Designing a minibinder against an archaeal VapC family toxin

A helical surface that mixes oily and charged side chains poses a chemical problem: a binder must cover the nonpolar patches without stranding the neighboring charges away from water. The target here, an archaeal VapC family toxin from a type II toxin-antitoxin system, presents such a surface, with aromatic rings, valines and threonines lying among glutamates, lysines and arginines.

Target sequence: MSKRIYIDSNIFISLFLKRDGYKNIEHFFEERVNDLDLQFCTSDWTITEVVKVLVTECKVEPERVARYTEELERERRICGVKFEFVDVSPVKGYDFQEFFYHVQKTVLEYRNGFQDAIHSQIMKNNGIDMILTSDAGFEGIEGIEVLNPLRG

The starting design is a 70-residue minibinder: MRRSRRVREILLLAYFFASFEEELKKARKQNGDLTEEQLLELLEPFAEEMEKRGFSSRFIIILLIMFAVN

Predicted structure:
Amino acid sequence: MSKRIYIDSNIFISLFLKRDGYKNIEHFFEERVNDLDLQFCTSDWTITEVVKVLVTECKVEPERVARYTEELERERRICGVKFEFVDVSPVKGYDFQEFFYHVQKTVLEYRNGFQDAIHSQIMKNNGIDMILTSDAGFEGIEGIEVLNPLRG
Amino acid sequence: MRRSRRVREILLLAYFFASFEEELKKARKQNGDLTEEQLLELLEPFAEEMEKRGFSSRFIIILLIMFAVN
Repeated sequence: MSKRIYIDSNIFISLFLKRDGYKNIEHFFEERVNDLDLQFCTSDWTITEVVKVLVTECKVEPERVARYTEELERERRICGVKFEFVDVSPVKGYDFQEFFYHVQKTVLEYRNGFQDAIHSQIMKNNGIDMILTSDAGFEGIEGIEVLNPLRG
Repeated sequence: MRRSRRVREILLLAYFFASFEEELKKARKQNGDLTEEQLLELLEPFAEEMEKRGFSSRFIIILLIMFAVN
């Protein structure tokens, strides 16, 4: 039985930009590169968020952003560890209107951002209960354990 | 080939984000904070163009949520 850790967009962004604390993120992955009980994962939503944030907030050239994110999708490797992509739901024919309804309810209950609520709903739909993030927006969400590499 | 096509798809996405961000800035300078209706009206042409370029309905819904509620 493997422990699955969902990688939030800010992890990829911090590594790309080498933001303060990125070495702690590298160290987190390096300590776990040989841990056969861990499975890292993320989603297409994460990639979309990375593109949006790097282009619109960080003003990175679109060509650099596209090359980075294409490489992430192709190689499925970060800091020496492999990761996989999970679907919004493993159930075929999943109703996306119902998905966004539950996202809105999560935002109302926990007062987090919609982007964070989308990640938590994908995690819930896939039975993933651990997230690697430097963001406080996941703290307190029932059933989610937050791993923050900047606090260690 | 396949890598080149995927890079072009991501570039198209990045350019839509950049273009929409510029239009959003212009609209906010002219009108202040936008209502949800004003934001959706601003977003609709970009969503239509993305759909014509082959982006799925799921992707368009995600795009609308990304911008409409932030």

Every structure and every change in binding described here is a computational prediction, unconfirmed by measurement.

The binder engages the toxin mainly through two helices. Helix 1 runs along the target's Thr48, Val51, Pro62, Ala66 and Glu70, while helix 3 reaches its Lys52 and an aromatic patch made of Trp45, Phe96, Phe100 and Phe114. Each step mutates the best design so far and is compared with it.

The first step, F67E, is predicted to bind worse. The binder's Phe67, in helix 3, lies against the target's Lys52. Glutamate might seem a natural partner for lysine, but the variant yields no reliable model of the complex. A plausible reading is that the ring covers the hydrocarbon stem of the lysine, a role that a carboxylate fills poorly.

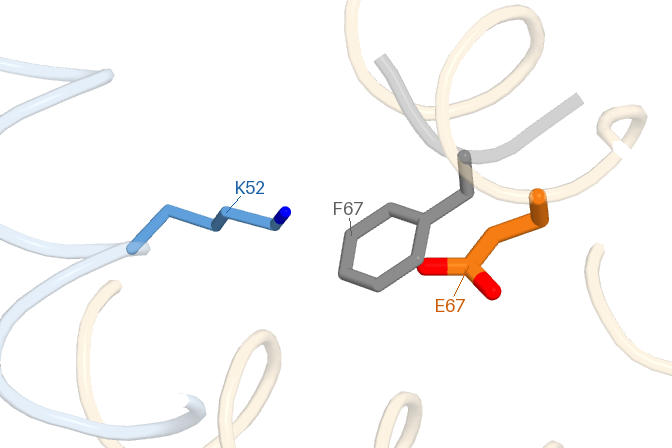
F67E laid onto the earlier design's pose near Lys52, with the old side chain in gray, the new one in orange and target residues in blue. These views use one predicted model apiece and draw its polar contacts as dashes; a bond that most other predictions lack is treated as absent in the text.

Step 2 combines L11K and F17N, and underperforms badly in silico. Both sit in helix 1, where Leu11 touches the target's Pro62, Glu63 and Ala66, and Phe17 covers its Thr48, Val51 and Lys52. The variant cannot be placed with confidence. Making both positions polar probably sacrifices nonpolar packing, though the loss cannot be divided between them.

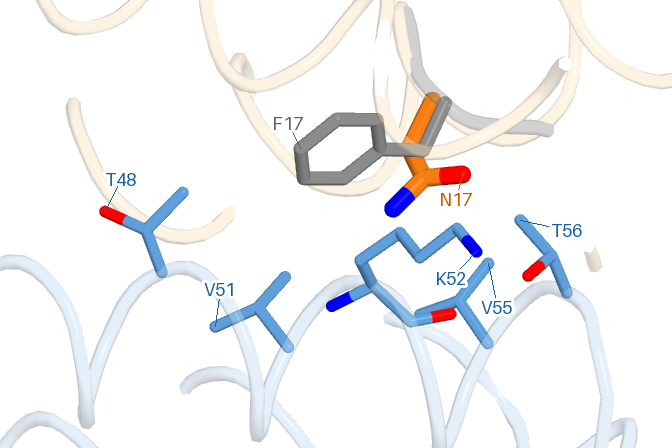
F17N laid onto the earlier design's pose, beside the target's Thr48, Val51 and Lys52.

In step 3, I10F with M66L is predicted to bind far worse. Ile10 in helix 1 rests on the target's Ala66, Thr69 and Glu70, and Met66 in helix 3 on its Thr48 and Lys52. Both replacements stay hydrophobic but change shape, one adding a ring and the other a branch. No dependable pose emerges to show which is responsible.

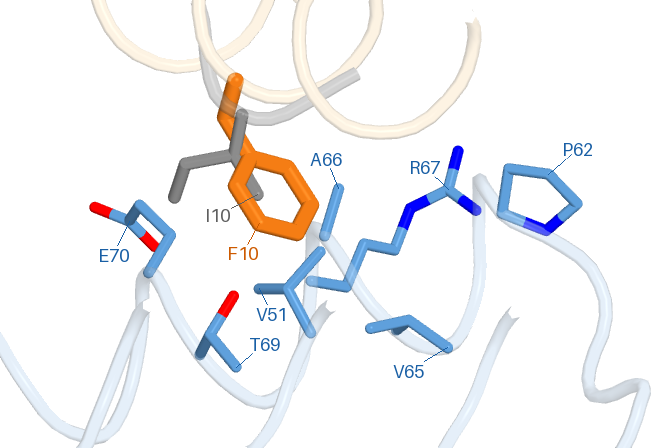
I10F laid onto the earlier design's pose, near the target's Ala66, Thr69 and Glu70.

Step 4 makes F17E alone, which also underperforms in silico. Its binding geometry is uncertain, but the mutation trades the ring over the target's Thr48, Val51 and Lys52 for a charge. As with asparagine, a polar group seems ill suited to this largely nonpolar spot, even with a lysine nearby. The starting design remains the best so far.

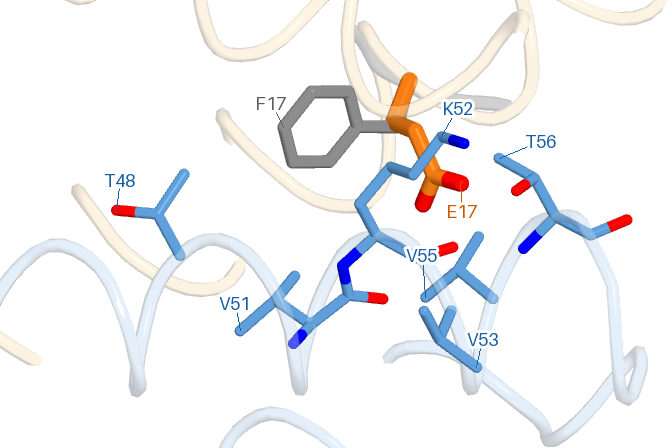
F17E laid onto the earlier design's pose, facing the target's Thr48, Val51 and Lys52.

Step 5 pairs V7K with I65M and is predicted to bind better. Lys7, in helix 1, lies against the target's Glu70 as valine did, now bringing a positive charge to an acidic neighborhood. Met65, in helix 3, keeps isoleucine's contacts with the target's Phe100 and Phe114, and its flexible chain may fit the rings more comfortably. Elsewhere, the binder's Arg6 leaves Glu70 and its Leu13 leaves Val51. Neither mutation can be credited alone, and both are carried forward.

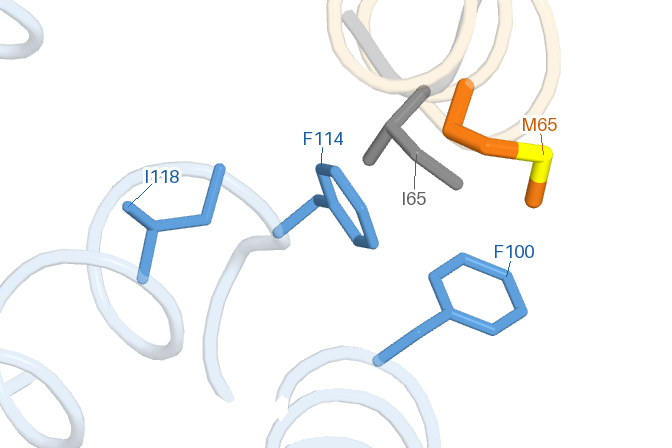
I65M beside the target's Phe100, Phe114 and Ile118.

With F67R and V69T, step 6 is predicted to bind much worse. These helix 3 positions had covered the target's Lys52 and Phe114, respectively, and the new complex cannot be modelled reliably. Arginine would set a positive charge beside the lysine, and threonine a hydroxyl against the aromatic ring. Either could contribute to the loss.

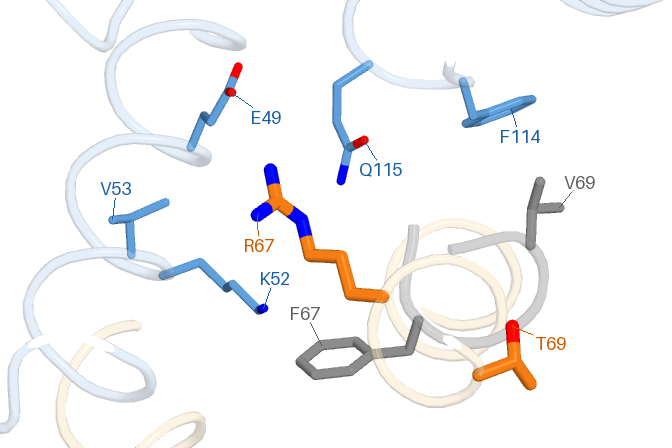
F67R and V69T near the target's Lys52, Phe114 and Gln115.

Step 7 introduces M66L by itself, and it underperforms in silico. In the best design so far, Met66 reaches the target's Phe114 and Gln115. The leucine variant has no trustworthy pose, so one can only infer that a shorter, branched chain fits less well than slender methionine.

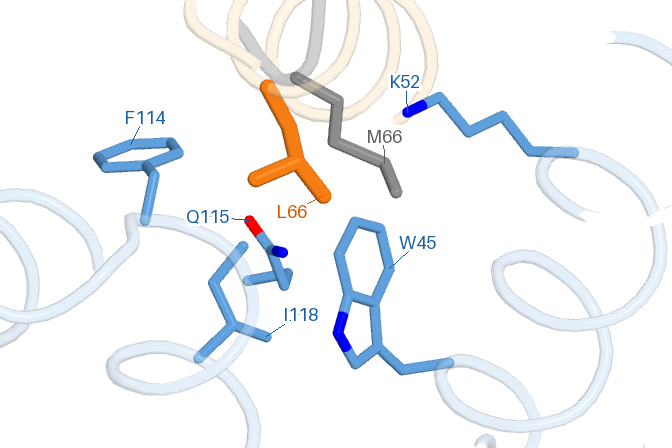
M66L among the target's Trp45, Lys52, Phe114 and Gln115.

In step 8, I10F on its own is predicted to bind far worse. Isoleucine had nestled against the target's Ala66, Thr69 and Glu70, whereas the phenylalanine variant finds no convincing placement. This particular design may not accommodate the larger ring, although there are no dependable new contacts to show why.

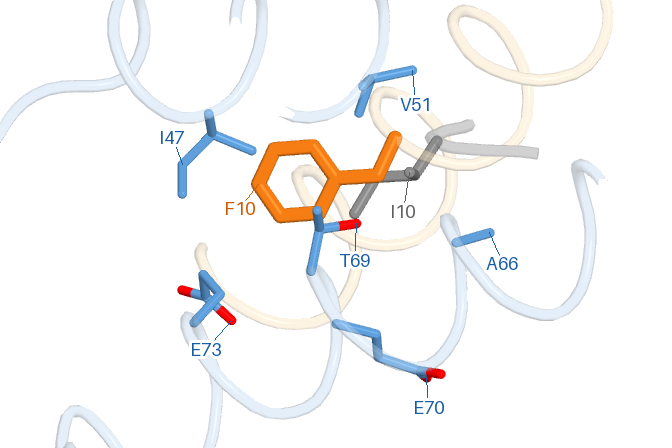
I10F near the target's Ala66, Thr69 and Glu70.

R58L, in step 9, underperforms in silico. Leucine in helix 3 touches the target's Phe96 just as arginine did, but the binder's Ile62 loses that ring. Farther away, the binder's Arg3 parts from the target's Arg74, removing both a contact and a likely repulsion. These mixed changes give no clear explanation, but a more hydrophobic residue beside an aromatic ring is evidently no guarantee of a predicted gain.

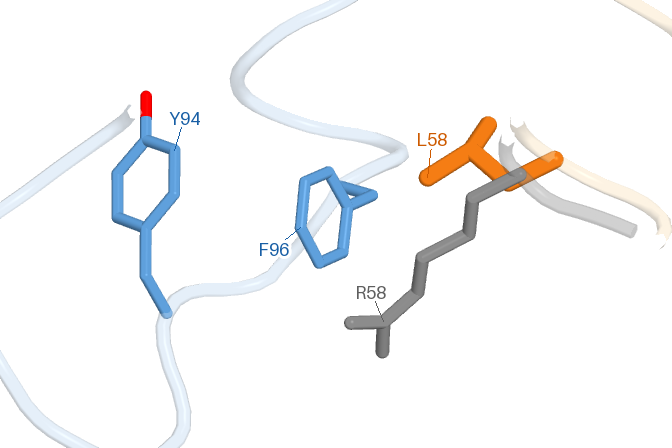
R58L next to the target's Tyr94 and Phe96.

Step 10 brings in E21Y and V69Y, and the pair is predicted to bind worse. Tyr21 in helix 1 retains the contact with the target's Thr56, and Tyr69 in helix 3 retains the one with its Phe114. The larger side chains thus find no new partners, and the contacts do not reveal which mutation carries the cost.

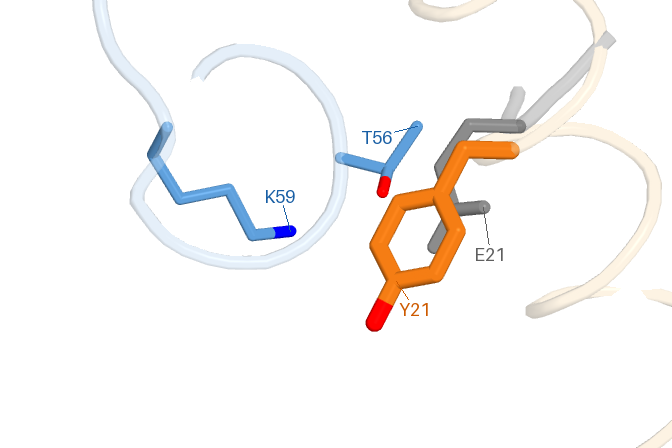
E21Y beside the target's Thr56 and Lys59.

Step 11, L63V, outperforms the best design so far by a large margin in silico. Leu63 in helix 3 only grazes the target's Trp45 and Thr48, and valine grazes just Thr48. The gain in contact appears a turn along the helix, where the binder's Phe67 now reaches the target's Thr56. Trimming a marginal side chain may let the helix settle more favorably. Val63 is kept.

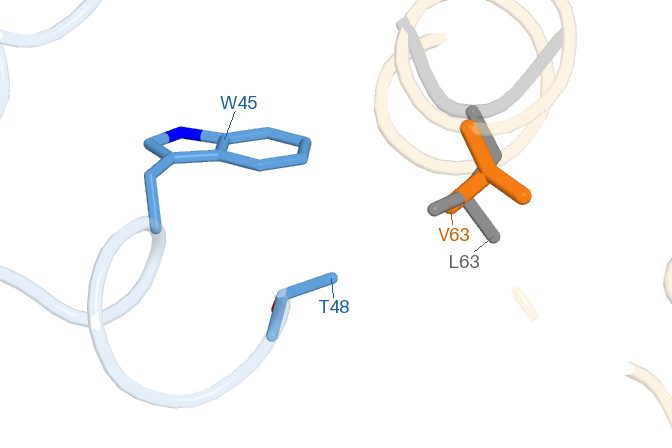
L63V near the target's Trp45 and Thr48.

In step 12, R58E is predicted to bind better and is also retained. Glutamate lies against the target's Phe96, as both arginine and leucine did, so the contacts do not explain the gain. Removing the positive charge seems an incomplete answer, since leucine did that too, albeit in an earlier design. The negative charge may itself help at this position.

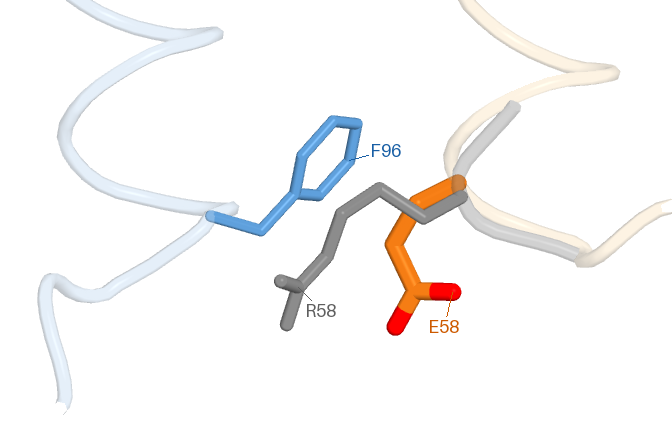
R58E against the target's Phe96.

Step 13 returns to F67E, which is now predicted to bind far worse. Phe67 had covered the target's Lys52 and Thr56, while glutamate only brushes the lysine. The binder's Phe59 also loses the target's Thr48, although its Leu13 picks up that residue. This supports the inference from the first step: nonpolar coverage is worth more here than a potential charge pair.

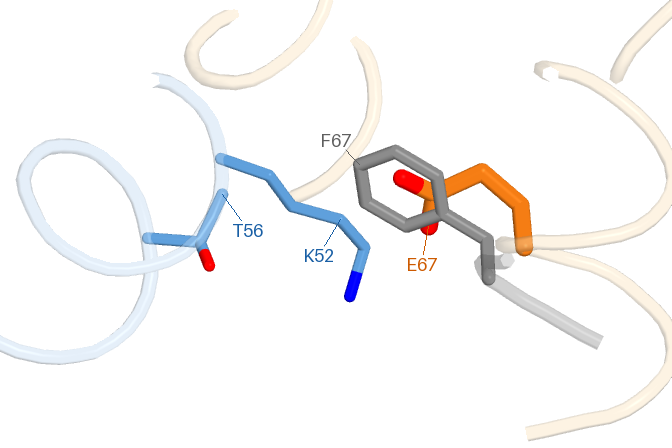
F67E beside the target's Lys52 and Thr56.

N70R, in step 14, leaves predicted binding about the same. The binder's terminal Asn70 makes only glancing contact with the target's Gly113 and Phe114, and arginine instead puts its charge near the target's Lys52. A loose chain end may tolerate that repulsion, but it brings no advantage, so asparagine stays.

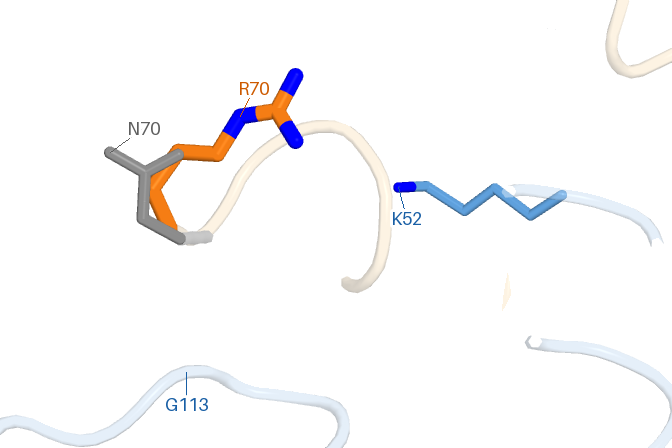
N70R near the target's Lys52 and Gly113.

Step 15 makes I10F again, and this time it outperforms the best design so far in silico. Where isoleucine touched the target's Ala66 and Glu70, the ring also reaches Ile47, Val51, Thr69 and Glu73, bridging two target helices. The binder's Arg5 gains hydrogen bonds to the Asp44 backbone and to Thr48, and another from its own backbone to Glu73, while Arg6 gives up its salt bridge to Glu73. Phe10 is carried forward. Only L63V and R58E separate this variant from that of step 8, so one or both presumably allow a pose in which the ring fits.

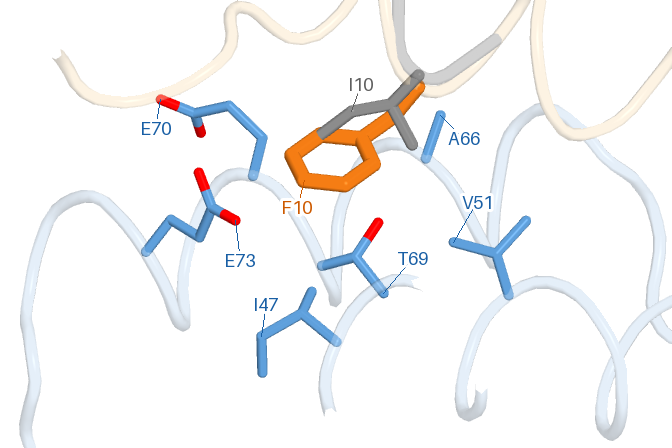
I10F among the target's Ile47, Val51, Ala66, Thr69, Glu70 and Glu73.

Step 16, I61T, is predicted to bind worse. Ile61 in helix 3 spans the target's Phe96 and Phe100, but the smaller, more polar threonine holds only Phe100. The binder's Lys7 also loses its salt bridge with the target's Glu63, which Leu11 now touches. Reduced coverage of the aromatic patch is a likely cause, and isoleucine stays.

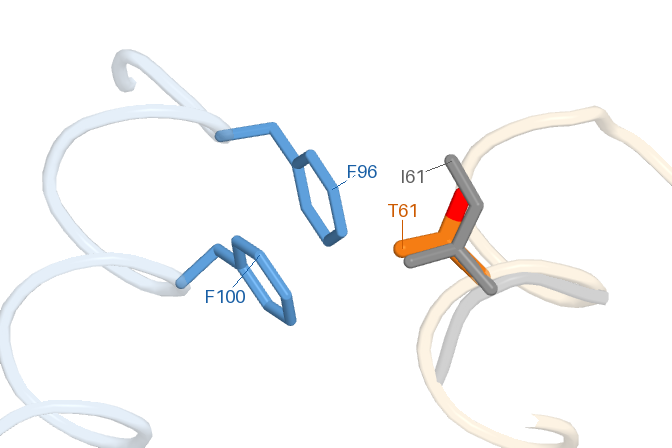
I61T beside the target's Phe96 and Phe100.

The best design overall comes from step 15 and carries V7K, I10F, R58E, L63V and I65M. It is predicted to bind far better than the starting design, with a confidently modelled interface.

Final sequence: MRRSRRKREFLLLAYFFASFEEELKKARKQNGDLTEEQLLELLEPFAEEMEKRGFSSEFIIIVLMMFAVN

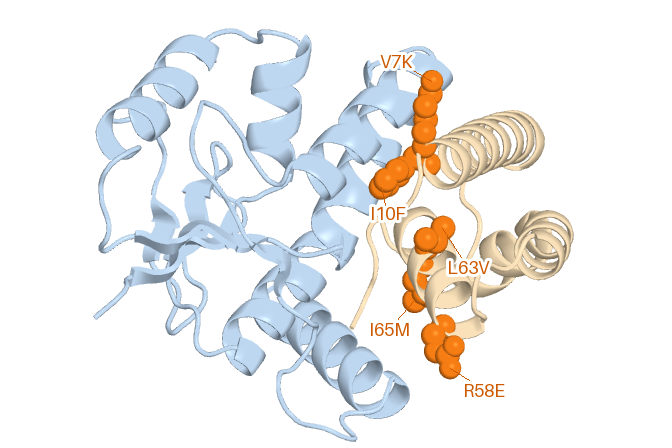
The final complex, with the target in pale blue, the binder in pale orange and side chains that differ from the start as orange spheres.

For this target, the predictions favor broad nonpolar coverage from both binder helices. In helix 1, that means Phe17 over the target's Thr48, Val51 and Lys52, Leu11 by its Pro62 and Ala66, and Phe10 between its helices, though Phe10 is favored only with Val63 and Glu58 already present. In helix 3, Ile61, Ile62, Met65 and Val69 cover the target's aromatic patch, methionine is preferred to leucine at position 66, and Phe67 lies over the target's Lys52 and Thr56. Position 63 does better with valine than with the larger leucine.

Charges appear best placed around this core. The binder's Arg2, Arg5 and Lys7 form modelled salt bridges with the target's Asp44, Glu73 and Glu63, respectively, and glutamate is favored at position 58. The predictions argue against trading Phe17 or Phe67 for a charge aimed at Lys52, making position 61 smaller and polar, or adding bulk that reaches no new surface.